# Shaping a minibinder against bacterial hemolysin

The target is a bacterial hemolysin, possibly a single domain of it: MQYSSQWENASLTEAINRFAPNAKPVETSKGKVIYSNNKTGVSVVYDKNGNYFRIEDTTRPRGRNYLDINGNDMNNEIVNGKQRGRNRADYQKITHFNNTD

The starting minibinder is: MTKSQKKLLKLAKELDPEEFKIFLEIFSDGLGDNLKDADSIKEAKEETAEDIVESFEGYIDTYGGDFKEFLTQYQEKLRKAQ

A model of the two together, with the target as the first chain:
């Protein structure tokens, strides 16, 4: 609950339609439901217990491969030069989405 | 033996040879990337360790498994990213 008050808010359905259209849901043993786009390597990862989701770029081999709601790399991408390390708390806030559906 | 030496020895004993090799490869690669943006080697080293821990925790939270399974799938992603 405390984590979710700091997070962004977004529609799971809209995120699936945008990033992983027509994806077949796959449930993990941890209560996640994964919607994958095999063409882009992007997955929408929904947590049933917390009713929130993240957007993961599965093509990246390193940690902190979650995206913001617009699909931007918030940690490990260099854009137009140098990217400084993002604070962990800020990274968590902008890469977790409370489901508004 | 110092505290740091004890921790290093413990890690080396807990990981089998292949796991330890994969861990070293991941750390070295991540350290190289972080050195591009860091003010110091100390900063880069610490950030690299934090990145690996965050990735492991995120992987386990999503998929389950253990550190060995995490390392194995991470190595697979590195190969595919080539």
């Amino acid at each position: 609950m405390q984590y979710s008050s700091q997070w962004e808010n977004a529609s799971l359905t809209e995120a699936i339609n945008r990033f992983a259209p027509n994806a077949k849901p796959v449930e993990t043993s941890k209560g996640k439901v994964i919607y994958s786009n095999n063409k882009t390597g992007v997955s929408v990862v929904y947590d049933k217990n917390g009713n929130y989701f993240r957007i993961e770029d599965t093509t990246r081999p390193r940690g902190r491969n979650y995206l913001d709601i617009n699909g931007n790399d918030m940690n490990n991408e260099i854009v137009n030069g140098k990217q400084r390390g993002r604070n962990r708390a800020d990274y968590q806030k902008i890469t977790h989405f409370n489901n508004t559906d | 033996m110092t505290k740091s030496q004890k921790k290093l020895l413990k890690l080396a004993k807990e990981l089998d040879p292949e796991e330890f090799k994969i861990f070293l490869e991941i750390f070295s690669d991540g350290l190289g990337d972080n050195l591009k943006d860091a003010d110091s080697i100390k900063e880069a080293k610490e950030e690299t360790a934090e990145d690996i821990v965050e990735s492991f925790e995120g992987y386990i939270d999503t998929y389950g498994g253990d550190f060995k399974e995490f390392l194995t799938q991470y190595q697979e992603k590195l190969r595919k990213a080539q």

All structures and binding outcomes here are computed predictions, not laboratory measurements.

## Around the binder's third helix

The first step is E47F, in binder helix 3. The starting design has no reliable placement on the target, so E47 has no contacts to read. The predicted effect on binding is negative. The variant cannot be placed either, leaving the cause unclear.

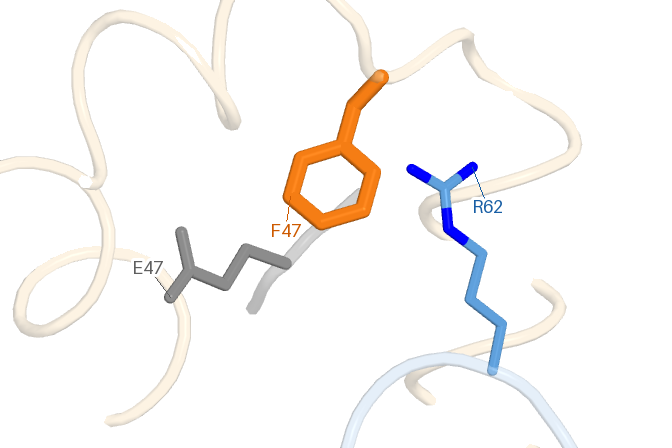
E47F near target R62, with the old binder laid onto the new pose, the old side chain in gray, the new one in orange and the target's residues in blue. Dashes in these pictures mark polar contacts in a single prediction; some don't hold up in repeat predictions, and the text doesn't count them.

E47I gives the same position a branched hydrophobic side chain. Judged against the current lead, still the starting design, it lowers predicted binding. The pose remains uncertain, though both results suggest that glutamate suits this site better than a greasy residue.

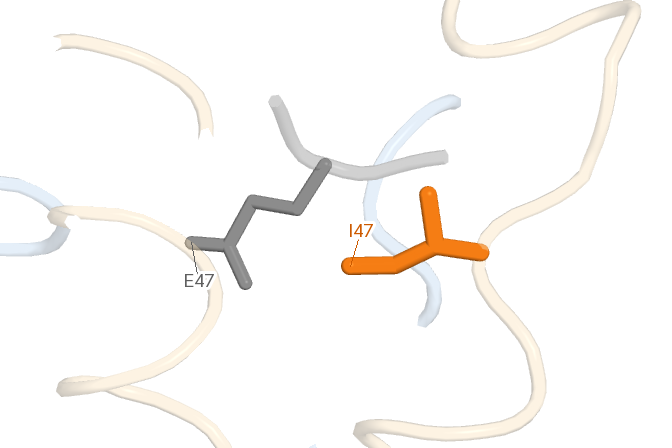
E47I, with the old binder laid onto the new pose and no target residue close enough to draw.

T62M replaces a small polar residue late in helix 3, whose partners are also unknown. Taken on its own, it appears to disfavor modelled binding. No dependable pose emerges to explain why.

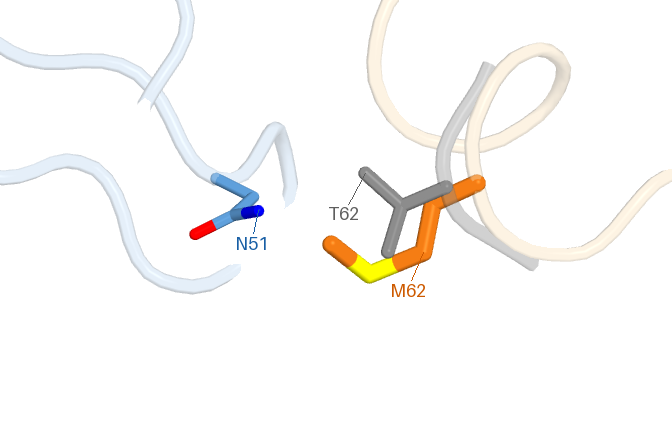
T62M near target N51, with the old binder laid onto the new pose.

Next, D29E lengthens an acid in helix 2 while G64A adds a methyl group in the loop after helix 3. Their computed effect on binding is negative. With no trustworthy contacts before or after, neither can be singled out.

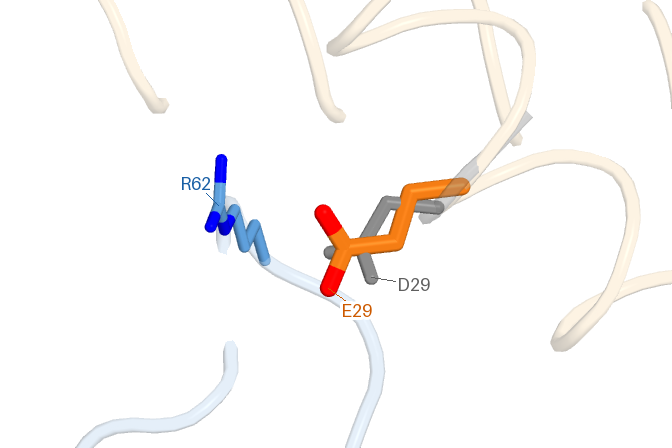
D29E near target R62, with the old binder laid onto the new pose.

D61Y and G64E remove an acid from helix 3 and add one to the loop. Against the current lead, the pair diminishes predicted binding. The docking is still unresolved and offers no explanation.

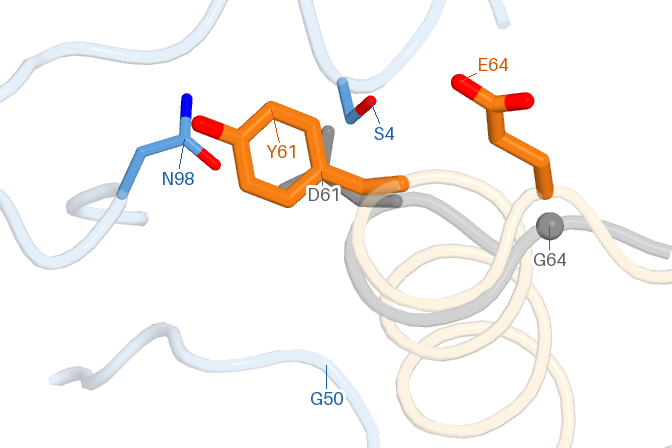
D61Y and G64E with target S4, G50 and N98, the old binder laid onto the new pose.

G64D changes only the loop glycine. By itself, it appears to weaken modelled binding, again without a settled pose. Every variant replacing G64 has lost ground, so the loop may need glycine's backbone freedom.

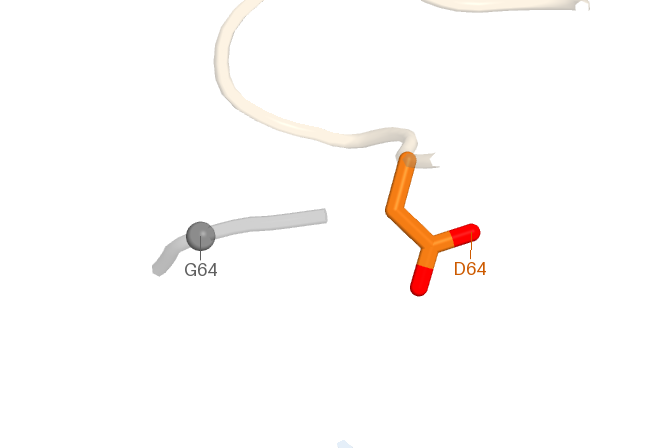
G64D, with the old binder laid onto the new pose and no target residue within drawing range.

E57Q neutralizes another helix 3 glutamate with no assigned partner. The predicted effect is positive, and this becomes the current lead. The binder now has a credible pose, but Q57 makes no consistent target contact, so its interactions do not explain the gain.

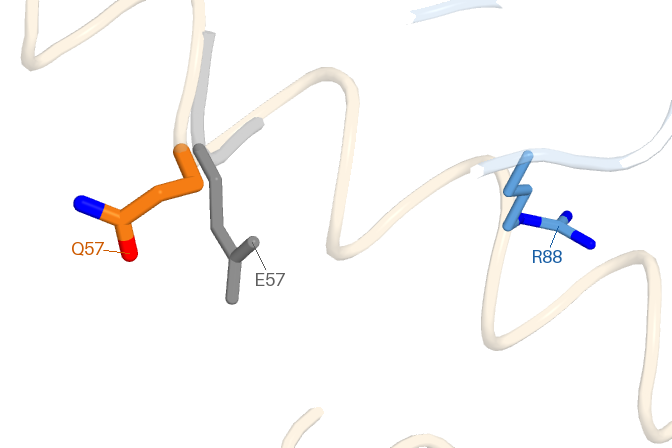
E57Q with target R88.

## Across helices 2, 3 and 4

G30N adds an amide to a helix 2 position that has no stable contact with the target. Compared with the current lead, predicted binding is about the same, and the mutation is set aside. N30 only grazes target G63, probably too lightly to matter.

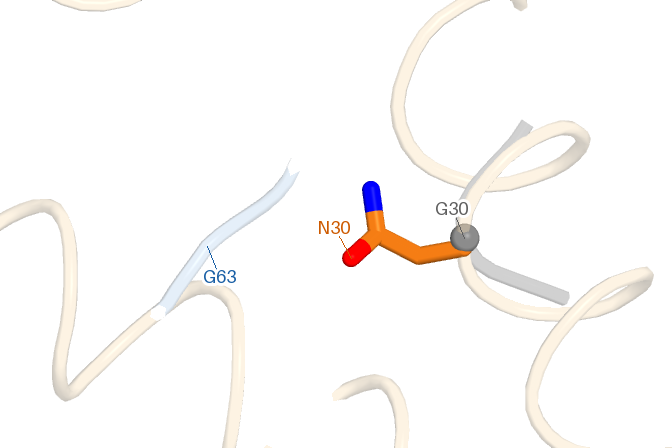
G30N with target G63.

The next step pairs D37I in helix 2 with the reversal Q57E. Binder D37 brushes target Q83, R84 and G85, while Q57 has no regular partner. Together, the mutations appear to favor modelled binding, and both are kept.

I37 rests against target Q83 and R84, and E57 forms a salt bridge with target R88. Binder D51 and E54 gain bridges to target R64, as does D61 to target K32, while binder Y74 and K77 lose their packing on target R62 and R60. The lead now differs from the start by D37I alone, so isoleucine accounts for the gain over the start, plausibly by covering the nonpolar stems of two long side chains.

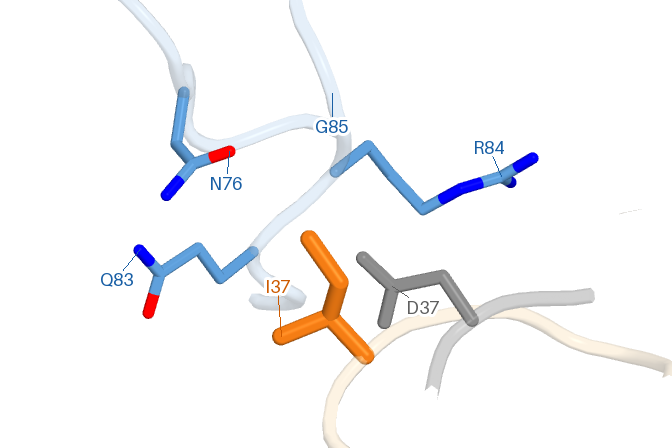
D37I with target N76, Q83, R84 and G85.

D51G in helix 3 comes with L78R in helix 4. D51 lies against target G63 and pairs with target R64, while L78 leans on target P61. The computed effect on binding is negative. G51 merely skims target R88, and R78 hardly reaches P61. Salt bridges appear from binder D33 and E50 to target R62 and R88, but binder E57 loses its bridge and Y63 its hydrogen bond to target E56. Lost charge pairing, poorer packing or a glycine-loosened helix could each contribute.

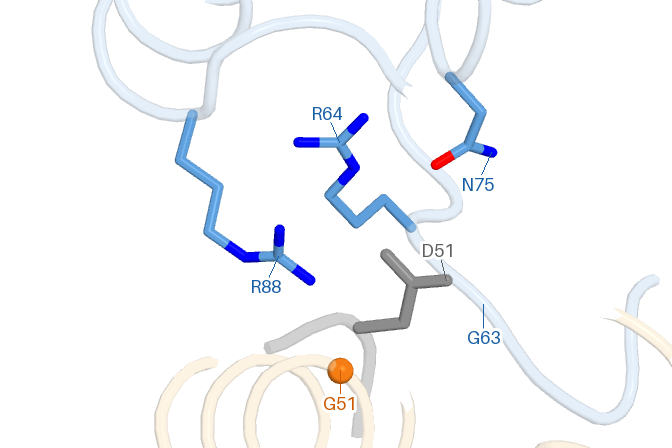
D51G with target G63, R64, N75 and R88.

G30N is now tried on the lead carrying I37, where G30 still has no lasting target contact. Judged against that lead, it improves predicted binding and is carried forward. N30 settles against target R62 and hydrogen bonds to the backbone of target G63. Binder D51 and K77 gain packing on target R64 and T59, although L78 leaves target P61. The same mutation was neutral earlier, so the shifted interface has probably brought a backbone partner within the amide's reach.

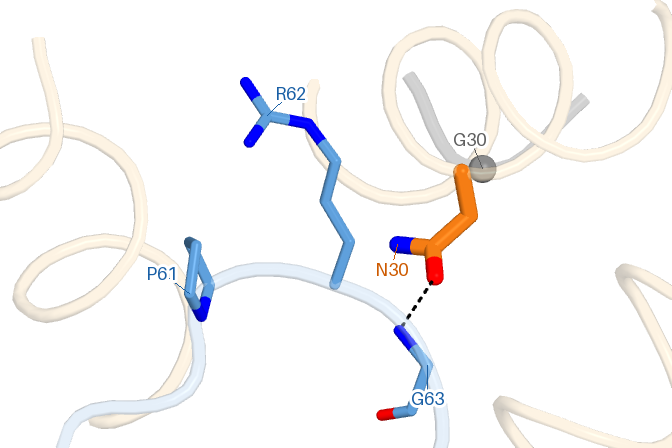
G30N with target P61, R62 and G63.

E47T and Y63I both alter helix 3. E47 lightly touches target G85, while Y63 sits against target I34 and hydrogen bonds to target E56. Taken together, they appear to disfavor modelled binding strongly. The binder can no longer be placed with confidence. Losing tyrosine's ring and hydroxyl is a tempting explanation, but earlier replacements of E47 also hurt, so either mutation could be responsible.

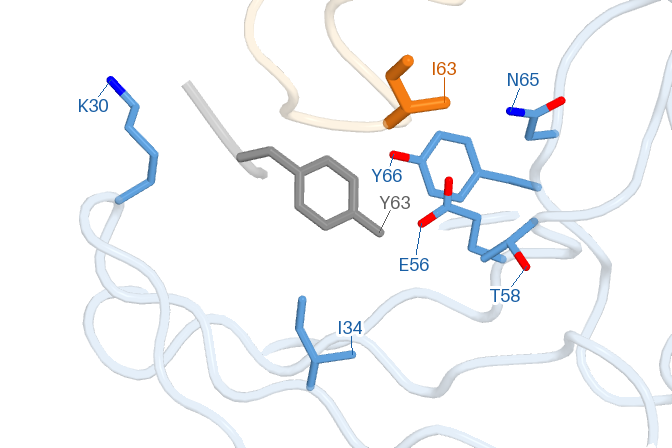
Y63I with target K30, I34, E56, T58, N65 and Y66, the variant laid onto the earlier design's pose.

K77H changes a helix 4 lysine that lies along target T59 and hydrogen bonds to the backbone of target R60. The predicted effect is sharply negative. H77 packs against target R60 and P61 without that bond. Target R62 also changes partners, leaving binder D29 and N30 for Y59 and Y63. Histidine probably lacks the reach to preserve lysine's arrangement on this loop.

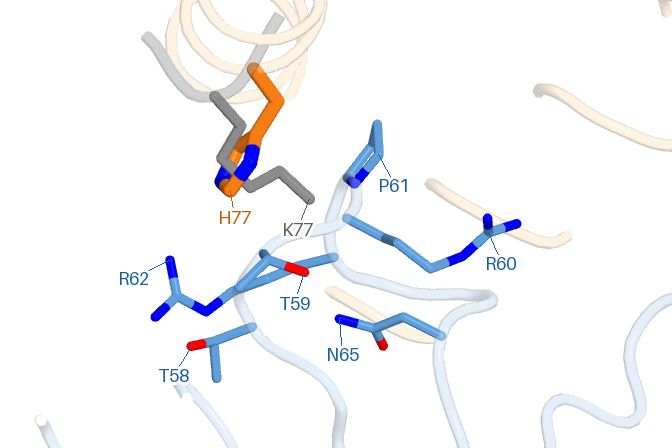
K77H with target T58, T59, R60, P61, R62 and N65.

## The contact faces of helices 2 and 3

N34K puts a positive charge at a helix 2 position with no persistent target contact. Relative to the current lead, it improves computed binding and is kept. K34 just brushes target N76 and G85. Binder Y63 gains packing on target E56, while N30 slips off target R62 and S55 loses a hydrogen bond to the target's G63 backbone. These mixed changes do not clearly explain the improvement.

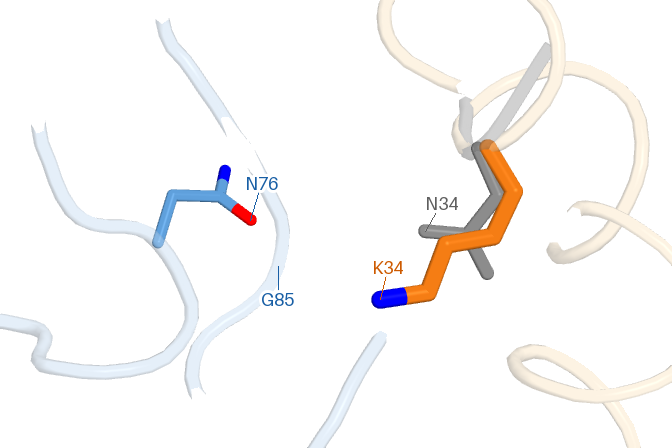
N34K with target N76 and G85.

I37L moves the branch point of the side chain resting on target Q83 and R84. On its own, it appears to disfavor predicted binding, so isoleucine stays. L37 keeps Q83 but loses R84, suggesting that shape matters here as well as hydrophobicity.

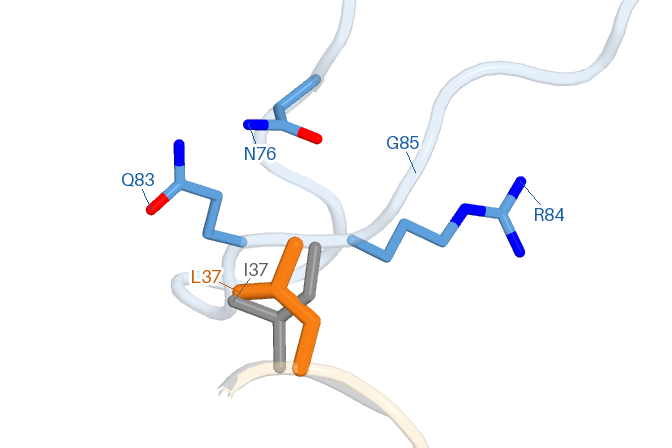
I37L with target N76, Q83, R84 and G85.

G58D adds an acid to helix 3 where glycine makes glancing contact with target Y66. The modelled effect on binding is strongly negative. D58 forms a salt bridge with target R54 and presses on Y66, and binder S55, T62 and K77 gain hydrogen bonds. Helix 2 loses out, however: D29 and I37 stop packing on target R62 and Q83, and N30 loses its bond to target G63. The added side chain may shift the binder away from more valuable contacts.

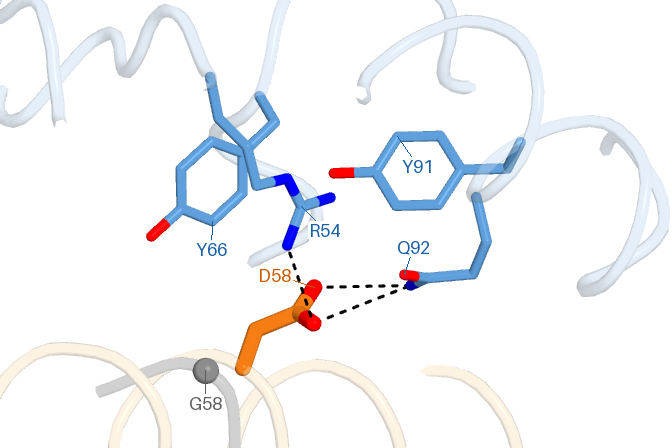
G58D with target R54, Y66, Y91 and Q92.

D29A trims a helix 2 aspartate that both packs against target R62 and forms a salt bridge with it. Judged against the current lead, it improves predicted binding and is kept. A29 still rests on R62, and binder D33 takes over the bridge. Alanine likely helps by favoring the helix while a neighbor supplies the charge.

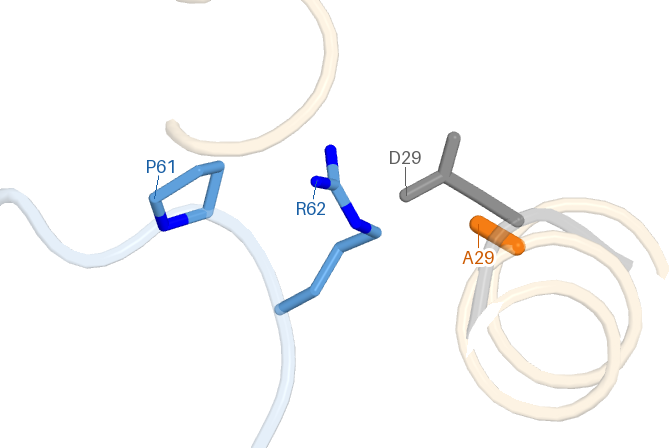
D29A with target P61 and R62.

## The whole interface

The best design carries D29A, G30N, N34K and D37I. It is predicted to bind far better than the start, with a confidently modelled interface.

Its sequence is: MTKSQKKLLKLAKELDPEEFKIFLEIFSANLGDKLKIADSIKEAKEETAEDIVESFEGYIDTYGGDFKEFLTQYQEKLRKAQ

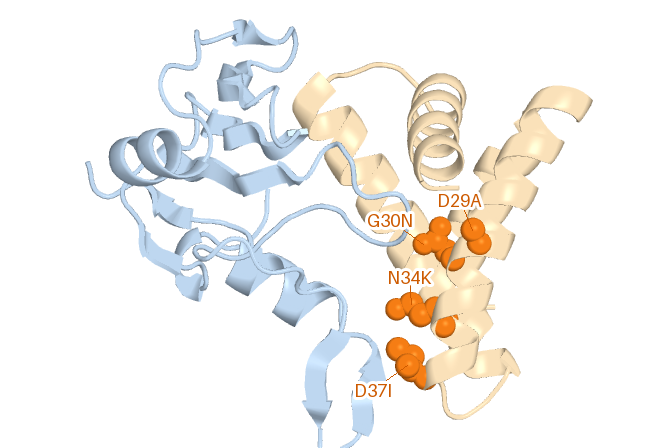
The final complex, with the target in pale blue, the binder in pale orange and side chains that differ from the start as orange spheres.

The predictions favor a binder that meets this target's basic residues with well-placed acids. Binder D33 pairs with target R62, D51 and E54 with target R64, E57 with target R88, and D61 with target K32. Nearby, binder T62 and Y63 hydrogen bond to target Y66 and E56.

Along the target loop from T59 to G63, the favored binder has a small alanine at 29, an amide at 30 to reach the backbone, and a long lysine at 77, supported by packing from Y74, L78 and A81. Against the target strand at Q83 and R84, isoleucine is preferred at binder position 37 over aspartate or leucine. Lysine is favored at 34 for unclear reasons, even though it ends up near the like charge of target R64.

The predictions argue against histidine at binder position 77, phenylalanine or isoleucine at 47, and aspartate in place of glycine at 58 or 64. Changes at 51, 63 and 78 also call for caution, though they were tested only in pairs. Above all, the models favor keeping helices 2, 3 and 4 engaged together over adding a salt bridge that disturbs their fit.